# Design review: a minibinder for a Microbacterium ANTAR domain-containing protein

Target sequence: MTSDRAQTIDHHHDPSDRSERQSTCIRLAQARLAAFVESTADDVDETSDAAVTALRSAVSSGADLDRISAELEVSTGAIQAIVDGSVPLRSLHPDDRLRPRT

Starting binder: PSAAEDKARFYALFREILPPSMSPRAARFGAATFYTDLGRRYSPAALVRGLERVLRRHGRGMSPLRFLKLLERELRAA

Predicted structure:
Amino acid sequence: MTSDRAQTIDHHHDPSDRSERQSTCIRLAQARLAAFVESTADDVDETSDAAVTALRSAVSSGADLDRISAELEVSTGAIQAIVDGSVPLRSLHPDDRLRPRT
Amino acid sequence: PSAAEDKARFYALFREILPPSMSPRAARFGAATFYTDLGRRYSPAALVRGLERVLRRHGRGMSPLRFLKLLERELRAA
Repeated sequence: MTSDRAQTIDHHHDPSDRSERQSTCIRLAQARLAAFVESTADDVDETSDAAVTALRSAVSSGADLDRISAELEVSTGAIQAIVDGSVPLRSLHPDDRLRPRT
Repeated sequence: PSAAEDKARFYALFREILPPSMSPRAARFGAATFYTDLGRRYSPAALVRGLERVLRRHGRGMSPLRFLKLLERELRAA
């Protein structure tokens, strides 16, 4: 008798609960990015910080990066750069006056 | 043309590709993210040429992500 223990590490959570949490994180990121895009001088710092935090949460939720990219309509390269801080989100603001000056 | 003229041309062509129903702010945000991402590897002139090829071959009114995939394909082929 051969010892055949095919071990896969299953997640402890119900797959539908994880998928629902991932969807919630992505919808929050979408809403926070929309608020940032529409922001003004009065709230651009707050909306920028909130959007970055939400985007990090969506990435940390375990959702596939290609799925996050498709739902947010932001390239995977841009998502990574924003999350790791190499491109400040504020530098991408649609209003040039609200971008950091160089 | 200068790099600044090519950047402005990229933003203008990018706006033409996207659906007219997309808000101006959303379109400018999309252009900024794509220009910043792709500009790490491609010159402004190359981005404009790739954009012009996408317009010729695939037309207008596509989603930003479909556009990005087609543009990346054109840039790699160049």

All structures and outcomes here are computed, so statements about binding describe the predicted quality of an interface and rest on no experiment.

## 1. G30F and L68Y

The first design combines G30F with L68Y and ranks better than the start. In binder helix 2, Gly30 has no lasting contact with the target, whereas Phe30 rests against target Glu73. In helix 4, Tyr68 meets target Ser75, as the leucine did. Binder Arg25 also gains a salt bridge to target Glu38, while binder Phe29 loses touch with target Leu89. The larger side chains may fill the interface more fully, but neither can be credited alone. Both mutations are carried forward.

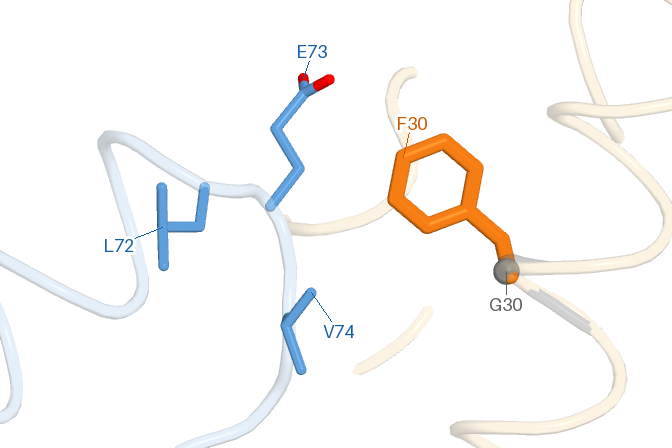
G30F beside target Leu72, Glu73 and Val74, with the old side chain in gray, the new one in orange and target residues in blue. These views use one predicted model apiece and draw its polar contacts as dashes; some don't hold up in repeat predictions, and the text doesn't count them.

## 2. S23P and R40I

Together, S23P and R40I are predicted to be very damaging. Binder Ser23, in a loop, grazes target Glu38, and binder Arg40, in helix 2, grazes target Ala81 and Ser86. Neither replacement holds a contact, though binder Phe29 regains target Leu89. Such faint losses hardly explain the result. Proline may distort the loop, or the arginine's charge may matter. Both mutations are dropped.

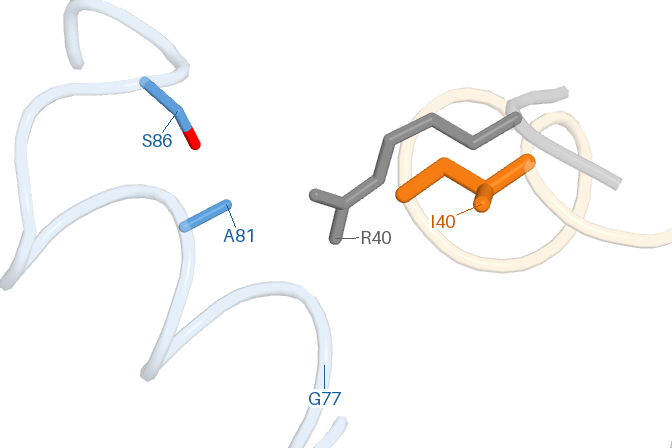
R40I with target Gly77, Ala81 and Ser86.

## 3. Y68H

With Y68H alone, the modelled interaction gets weaker. Both rings lie against target Ser75, so the contacts do not account for the difference. Histidine is smaller and more polar, and may cover this patch less well. The binder keeps Tyr68.

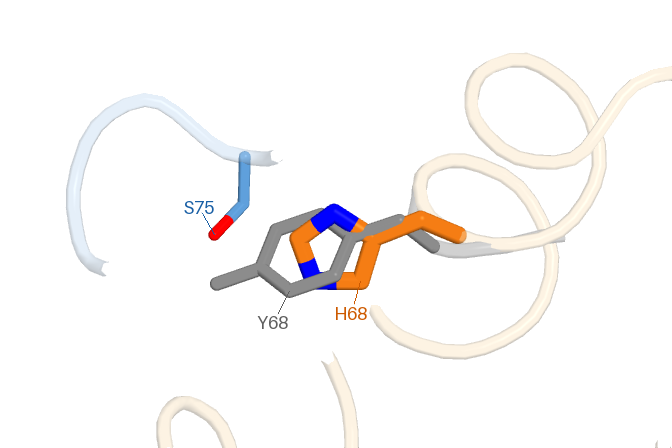
Y68H next to target Ser75.

## 4. R25I and Y68H

Pairing R25I with Y68H gives a design that ranks far worse than the best design so far. Binder Arg25, in helix 2, hydrogen-bonds to the backbone of target Val37 and Ser39, forms a salt bridge with Glu38, and lies along Val37, Glu38 and Pro94. An isoleucine side chain can supply none of those polar bonds, and the variant cannot be placed reliably on the target. Y68H alone costs less, which suggests that R25I adds to the damage. Neither is kept.

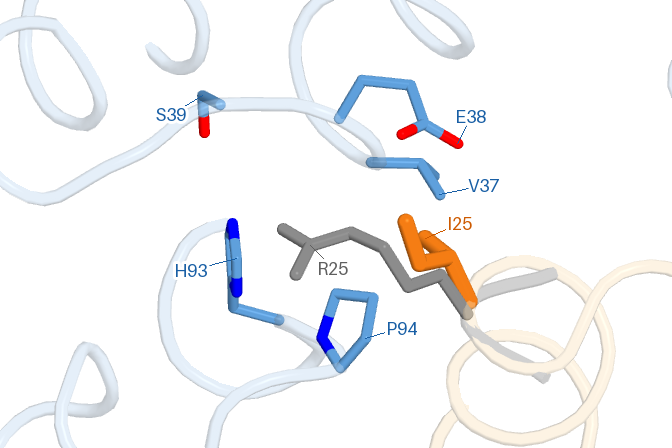
R25I laid onto the earlier design's pose, near target Val37, Glu38, Ser39 and Pro94.

## 5. F29V and F30Y

The design carrying F29V and F30Y is expected to be a much weaker binder. Phe29, in binder helix 2, sits against the hydrophobic target residues Phe36, Val37 and Leu92, while its neighbour Phe30 meets target Glu73. After the mutations, no dependable binding arrangement emerges. Valine may be too short for the hydrophobic patch, or the added hydroxyl may fit poorly; this design cannot separate the two. Both phenylalanines stay.

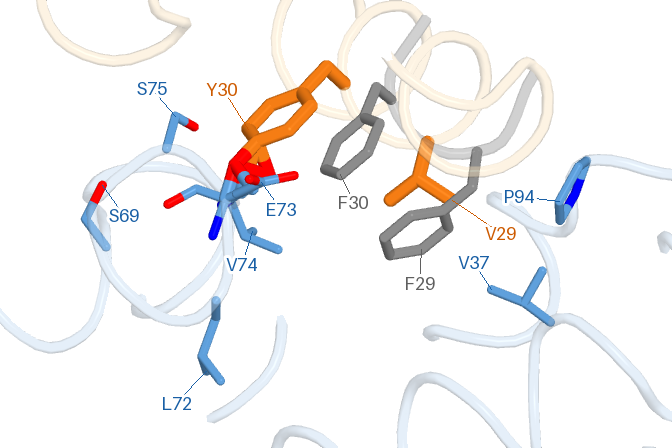
F29V and F30Y with target residues including Val37, Glu73, Val74 and Pro94.

## 6. R25W and D37V

Introducing R25W with D37V is predicted to be very harmful. Binder Asp37, in helix 2, hydrogen-bonds to target Ser75 and sits against Gly77. Valine cannot make that bond, and tryptophan lacks the charge that binder Arg25 offers target Glu38. The variant's position on the target becomes uncertain, and either loss could be responsible. Both mutations are discarded.

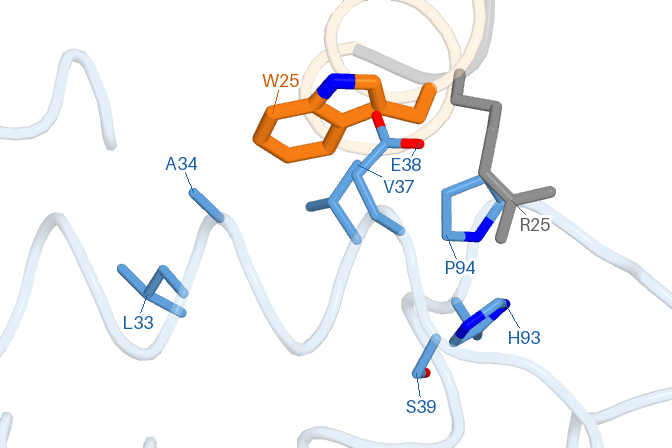
R25W superimposed on the earlier design's pose, with target Val37, Glu38, Ser39 and Pro94.

## 7. R25K

The R25K design ranks worse. Binder Lys25 still lies against target Glu38 and Pro94, but it loses the salt bridge, the packing against target Val37 and the hydrogen bonds to the target backbone. Positive charge alone seems insufficient: arginine's flat guanidinium group can donate hydrogen bonds across a wider span than lysine's amine. Arg25 is retained.

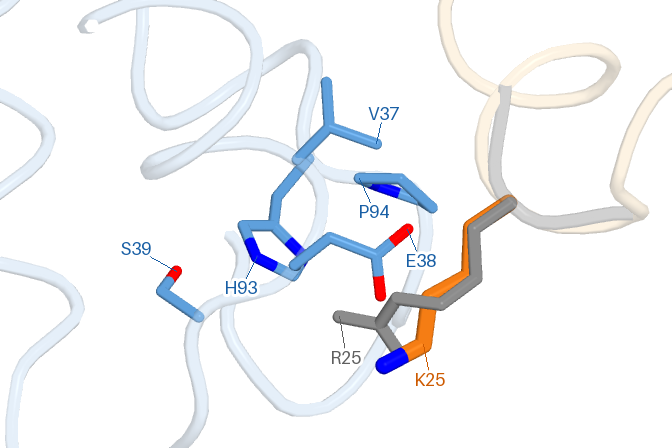
R25K among target Val37, Glu38, Ser39, His93 and Pro94.

## 8. F29A

On its own, F29A makes the modelled interaction much weaker. The mutation removes the binder ring that meets target Phe36, Val37 and Leu92, and no trustworthy placement remains. That ring is probably a hydrophobic anchor for which a methyl group is far too small a substitute. Phe29 stays.

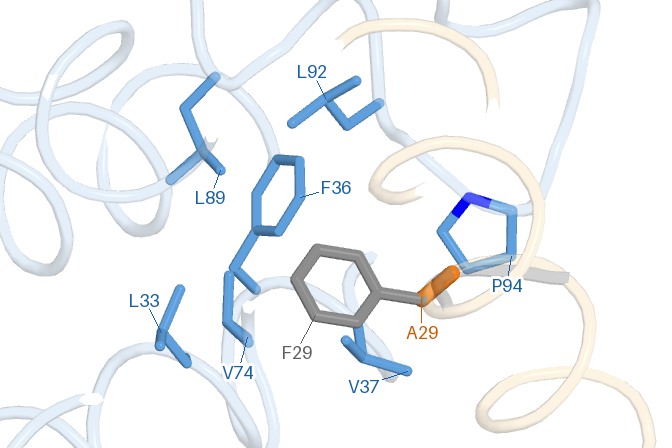
F29A laid onto the earlier design's pose, facing target Phe36, Val37, Leu89 and Leu92.

## 9. R25L

R25L is predicted to be severely damaging and is not kept. Leucine offers a hydrocarbon surface but nothing for the charge of target Glu38 or the backbone of Val37 and Ser39, and the binder has no well-defined position. The milder result with lysine suggests that a long, positive side chain preserves part of what arginine provides.

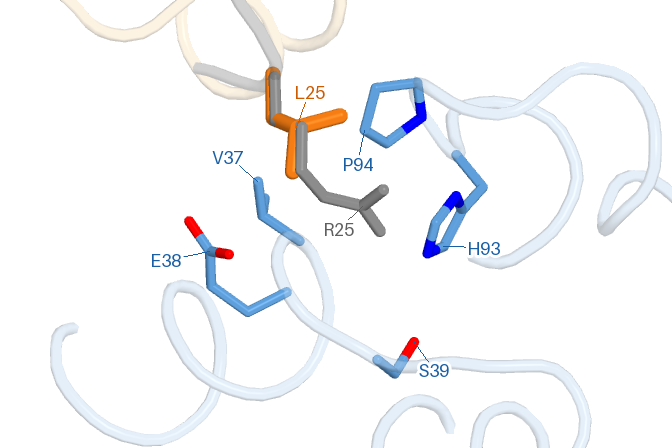
R25L beside target Val37, Glu38, Ser39 and Pro94.

## 10. R25Y

With R25Y, the design ranks far worse. The arginine's network around target Glu38 gives way to a complex that cannot be modelled with confidence. Tyrosine can donate a hydrogen bond, but its rigid, neutral ring apparently cannot stand in for a flexible, charged side chain. The binder keeps Arg25.

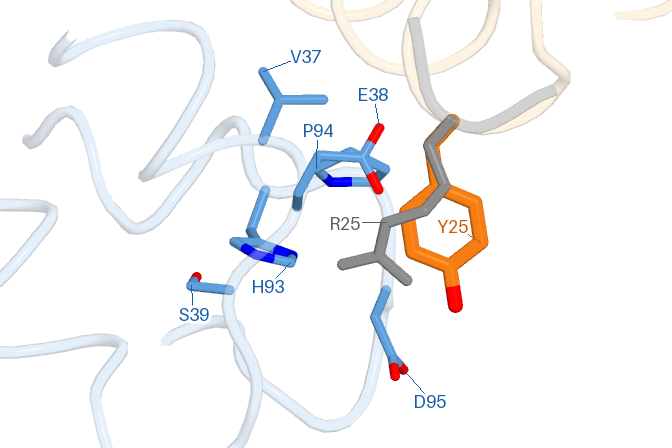
R25Y with target Val37, Glu38, Ser39, Pro94 and Asp95.

## 11. A32S

A32S is expected to give a weaker binder. Ala32, in binder helix 2, touches target Leu92. Serine keeps that contact and adds a hydrogen bond to target Arg99, so the contacts alone would not suggest a loss. A hydroxyl may be costly to bury beside leucine, and serine favors helices less than alanine does. The mutation is dropped.

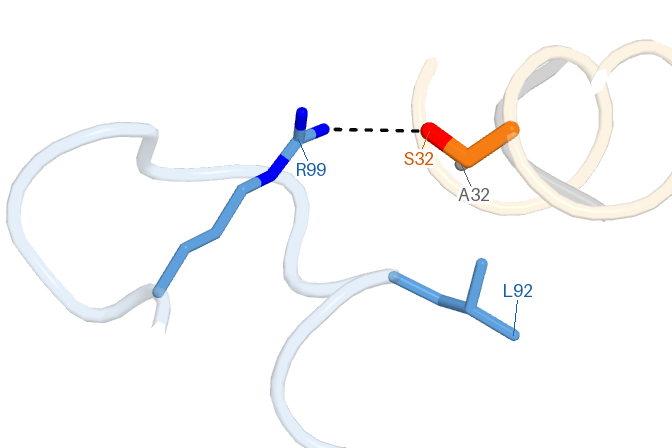
A32S near target Leu92 and Arg99.

## 12. F34S

F34S is predicted to be advantageous. Neither phenylalanine nor serine makes a persistent target contact from this position in binder helix 2. The difference appears in helix 4, where binder Leu65 now leans on target Glu73 and hydrogen-bonds to it through its own backbone. Removing a bulky ring may let the helices settle differently against the target. F34S joins the best design so far.

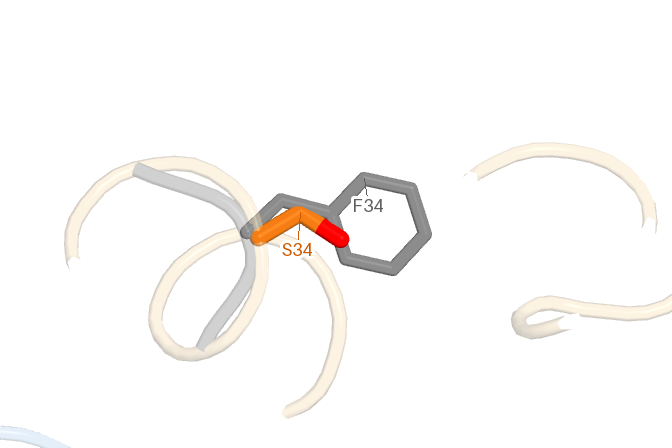
F34S, with no target residue close enough to be drawn.

## 13. L65K

The modelled interaction gets much weaker with L65K. Binder Leu65 lies against target Ala70 and Glu73, whereas lysine only brushes Ala70 and loses the backbone hydrogen bond to Glu73. Elsewhere, binder Arg25 trades its salt bridge from target Glu38 to Asp95, and binder Phe29 picks up target Leu89, hinting at a shifted fit. Despite the nearby glutamate, this site seems to prefer nonpolar packing to a positive charge. Leu65 is retained.

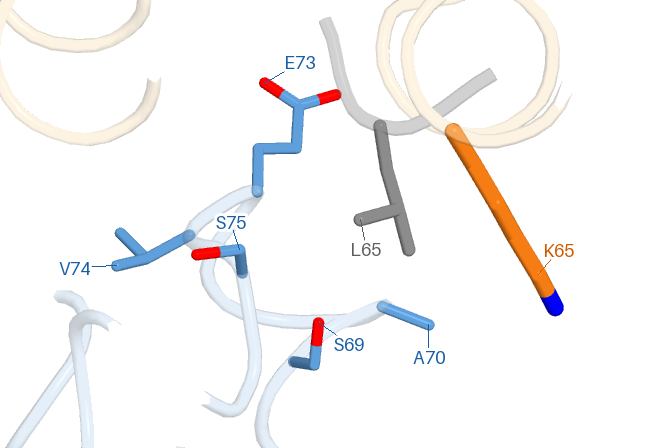
L65K beside target Ser69, Ala70, Glu73, Val74 and Ser75.

## 14. F67I

The F67I design ranks better than the best design so far. Position 67, in binder helix 4, has no regular target contact before or after. New hydrogen bonds form elsewhere, from binder Tyr11 in helix 1 to target Arg99, and from binder Ser63 in a loop to target Glu73. The benefit is presumably indirect, through altered packing within the binder. F67I is carried forward.

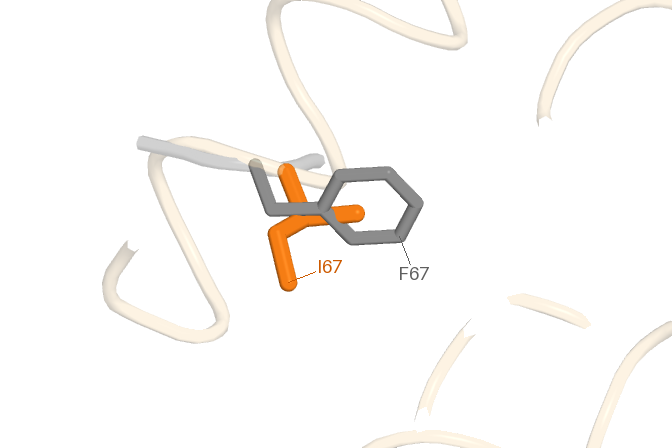
F67I, with no target residue near enough to appear.

## 15. F29A and Y68T

Combining F29A with Y68T is predicted to be very harmful. The binder gives up the ring facing target Phe36, Val37 and Leu92, along with the ring against target Ser75, and no reliable complex results. F29A alone does similar damage in design 8, so little can be concluded about threonine. Neither mutation is kept.

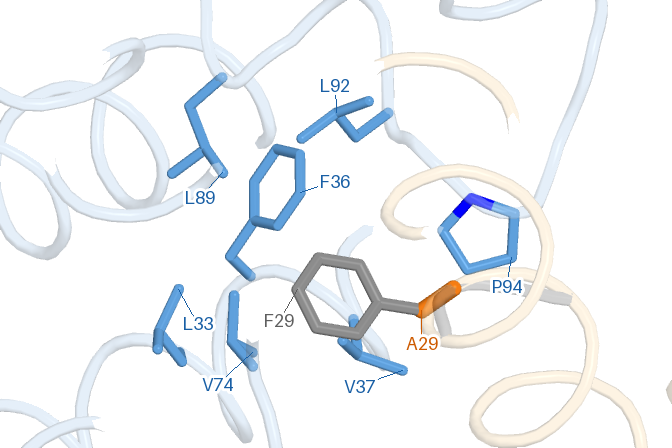
F29A overlaid on the earlier design's pose, with target Phe36, Val37, Val74 and Leu92.

## 16. R28Y

R28Y is predicted to be tolerated, leaving the ranking about the same. Arg28, in binder helix 2, rests on target Pro94 and hydrogen-bonds to its backbone. Tyrosine gives up that bond, spreads over target His93, Pro94 and Arg99, and hydrogen-bonds to Arg99. Binder Lys7 is no longer close to the like charge of Arg99, but binder Tyr11 loses its bond to that residue, and binder Thr36 loses target Leu92. Gains and losses appear to cancel, and Arg28 stays.

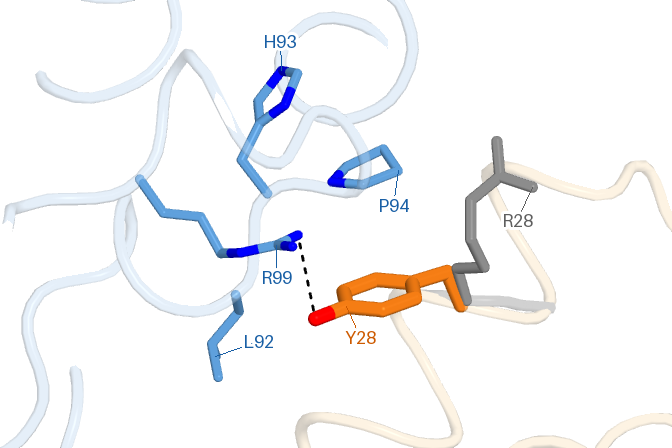
R28Y with target Leu92, His93, Pro94 and Arg99.

## 17. K7Q and Y68H

A design with K7Q and Y68H ranks about level with the best design so far. In binder helix 1, Lys7 puts a positive charge near target Arg99, which the neutral glutamine merely skims. Binder His68 keeps the contact with target Ser75, and binder Asp37 gains one with target Ala78. Relief of repulsion may offset the cost of Y68H seen in design 3, but K7Q is not tested alone and the binder has changed since then. Neither mutation is adopted.

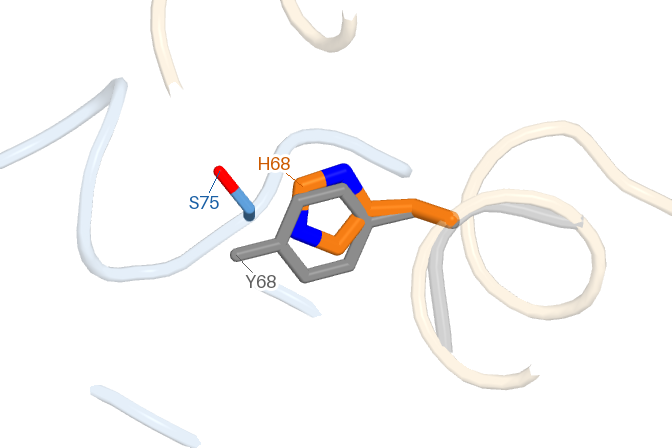
Y68H shown with target Ser75.

## The final design and what the target favors

The best design overall is design 14, which carries G30F, F34S, F67I and L68Y. It ranks far better than the start, and its interface is predicted with confidence.

Final binder: PSAAEDKARFYALFREILPPSMSPRAARFFAATSYTDLGRRYSPAALVRGLERVLRRHGRGMSPLRIYKLLERELRAA

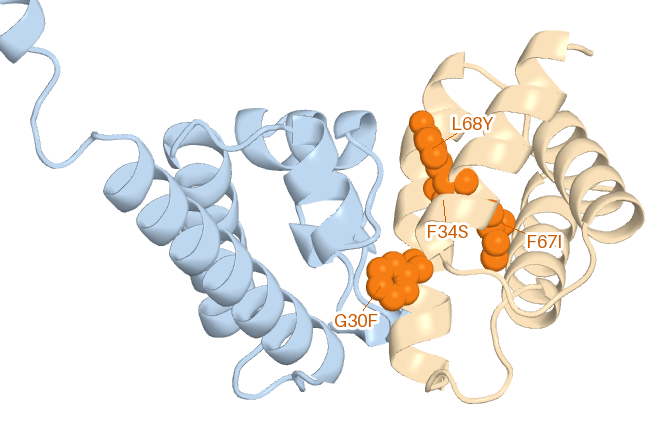
The whole final complex, with the target in pale blue, the binder in pale orange and side chains that differ from the start as orange spheres.

The predictions favor a binder anchored through helix 2. Position 25 needs arginine, which engages target Glu38 and the backbone of Val37 and Ser39. Position 29 needs a large hydrophobic side chain, here phenylalanine, against target Phe36, Val37 and Leu92. Alanine suits position 32 beside target Leu92, and position 28 accepts arginine or tyrosine. Binder Asp37 bonds to target Ser75, although its contribution is never isolated.

Along target Ala70 to Ser75, the predictions favor binder Leu65 and the pair Phe30 and Tyr68. They also prefer serine at binder position 34 and isoleucine at 67 to phenylalanine, apparently for indirect reasons.

The changes to avoid, by these predictions, are replacing binder Arg25, even with lysine, shrinking Phe29, and introducing Ser32 or Lys65. The pairing of S23P with R40I is also disfavored, as is Y68H on its own.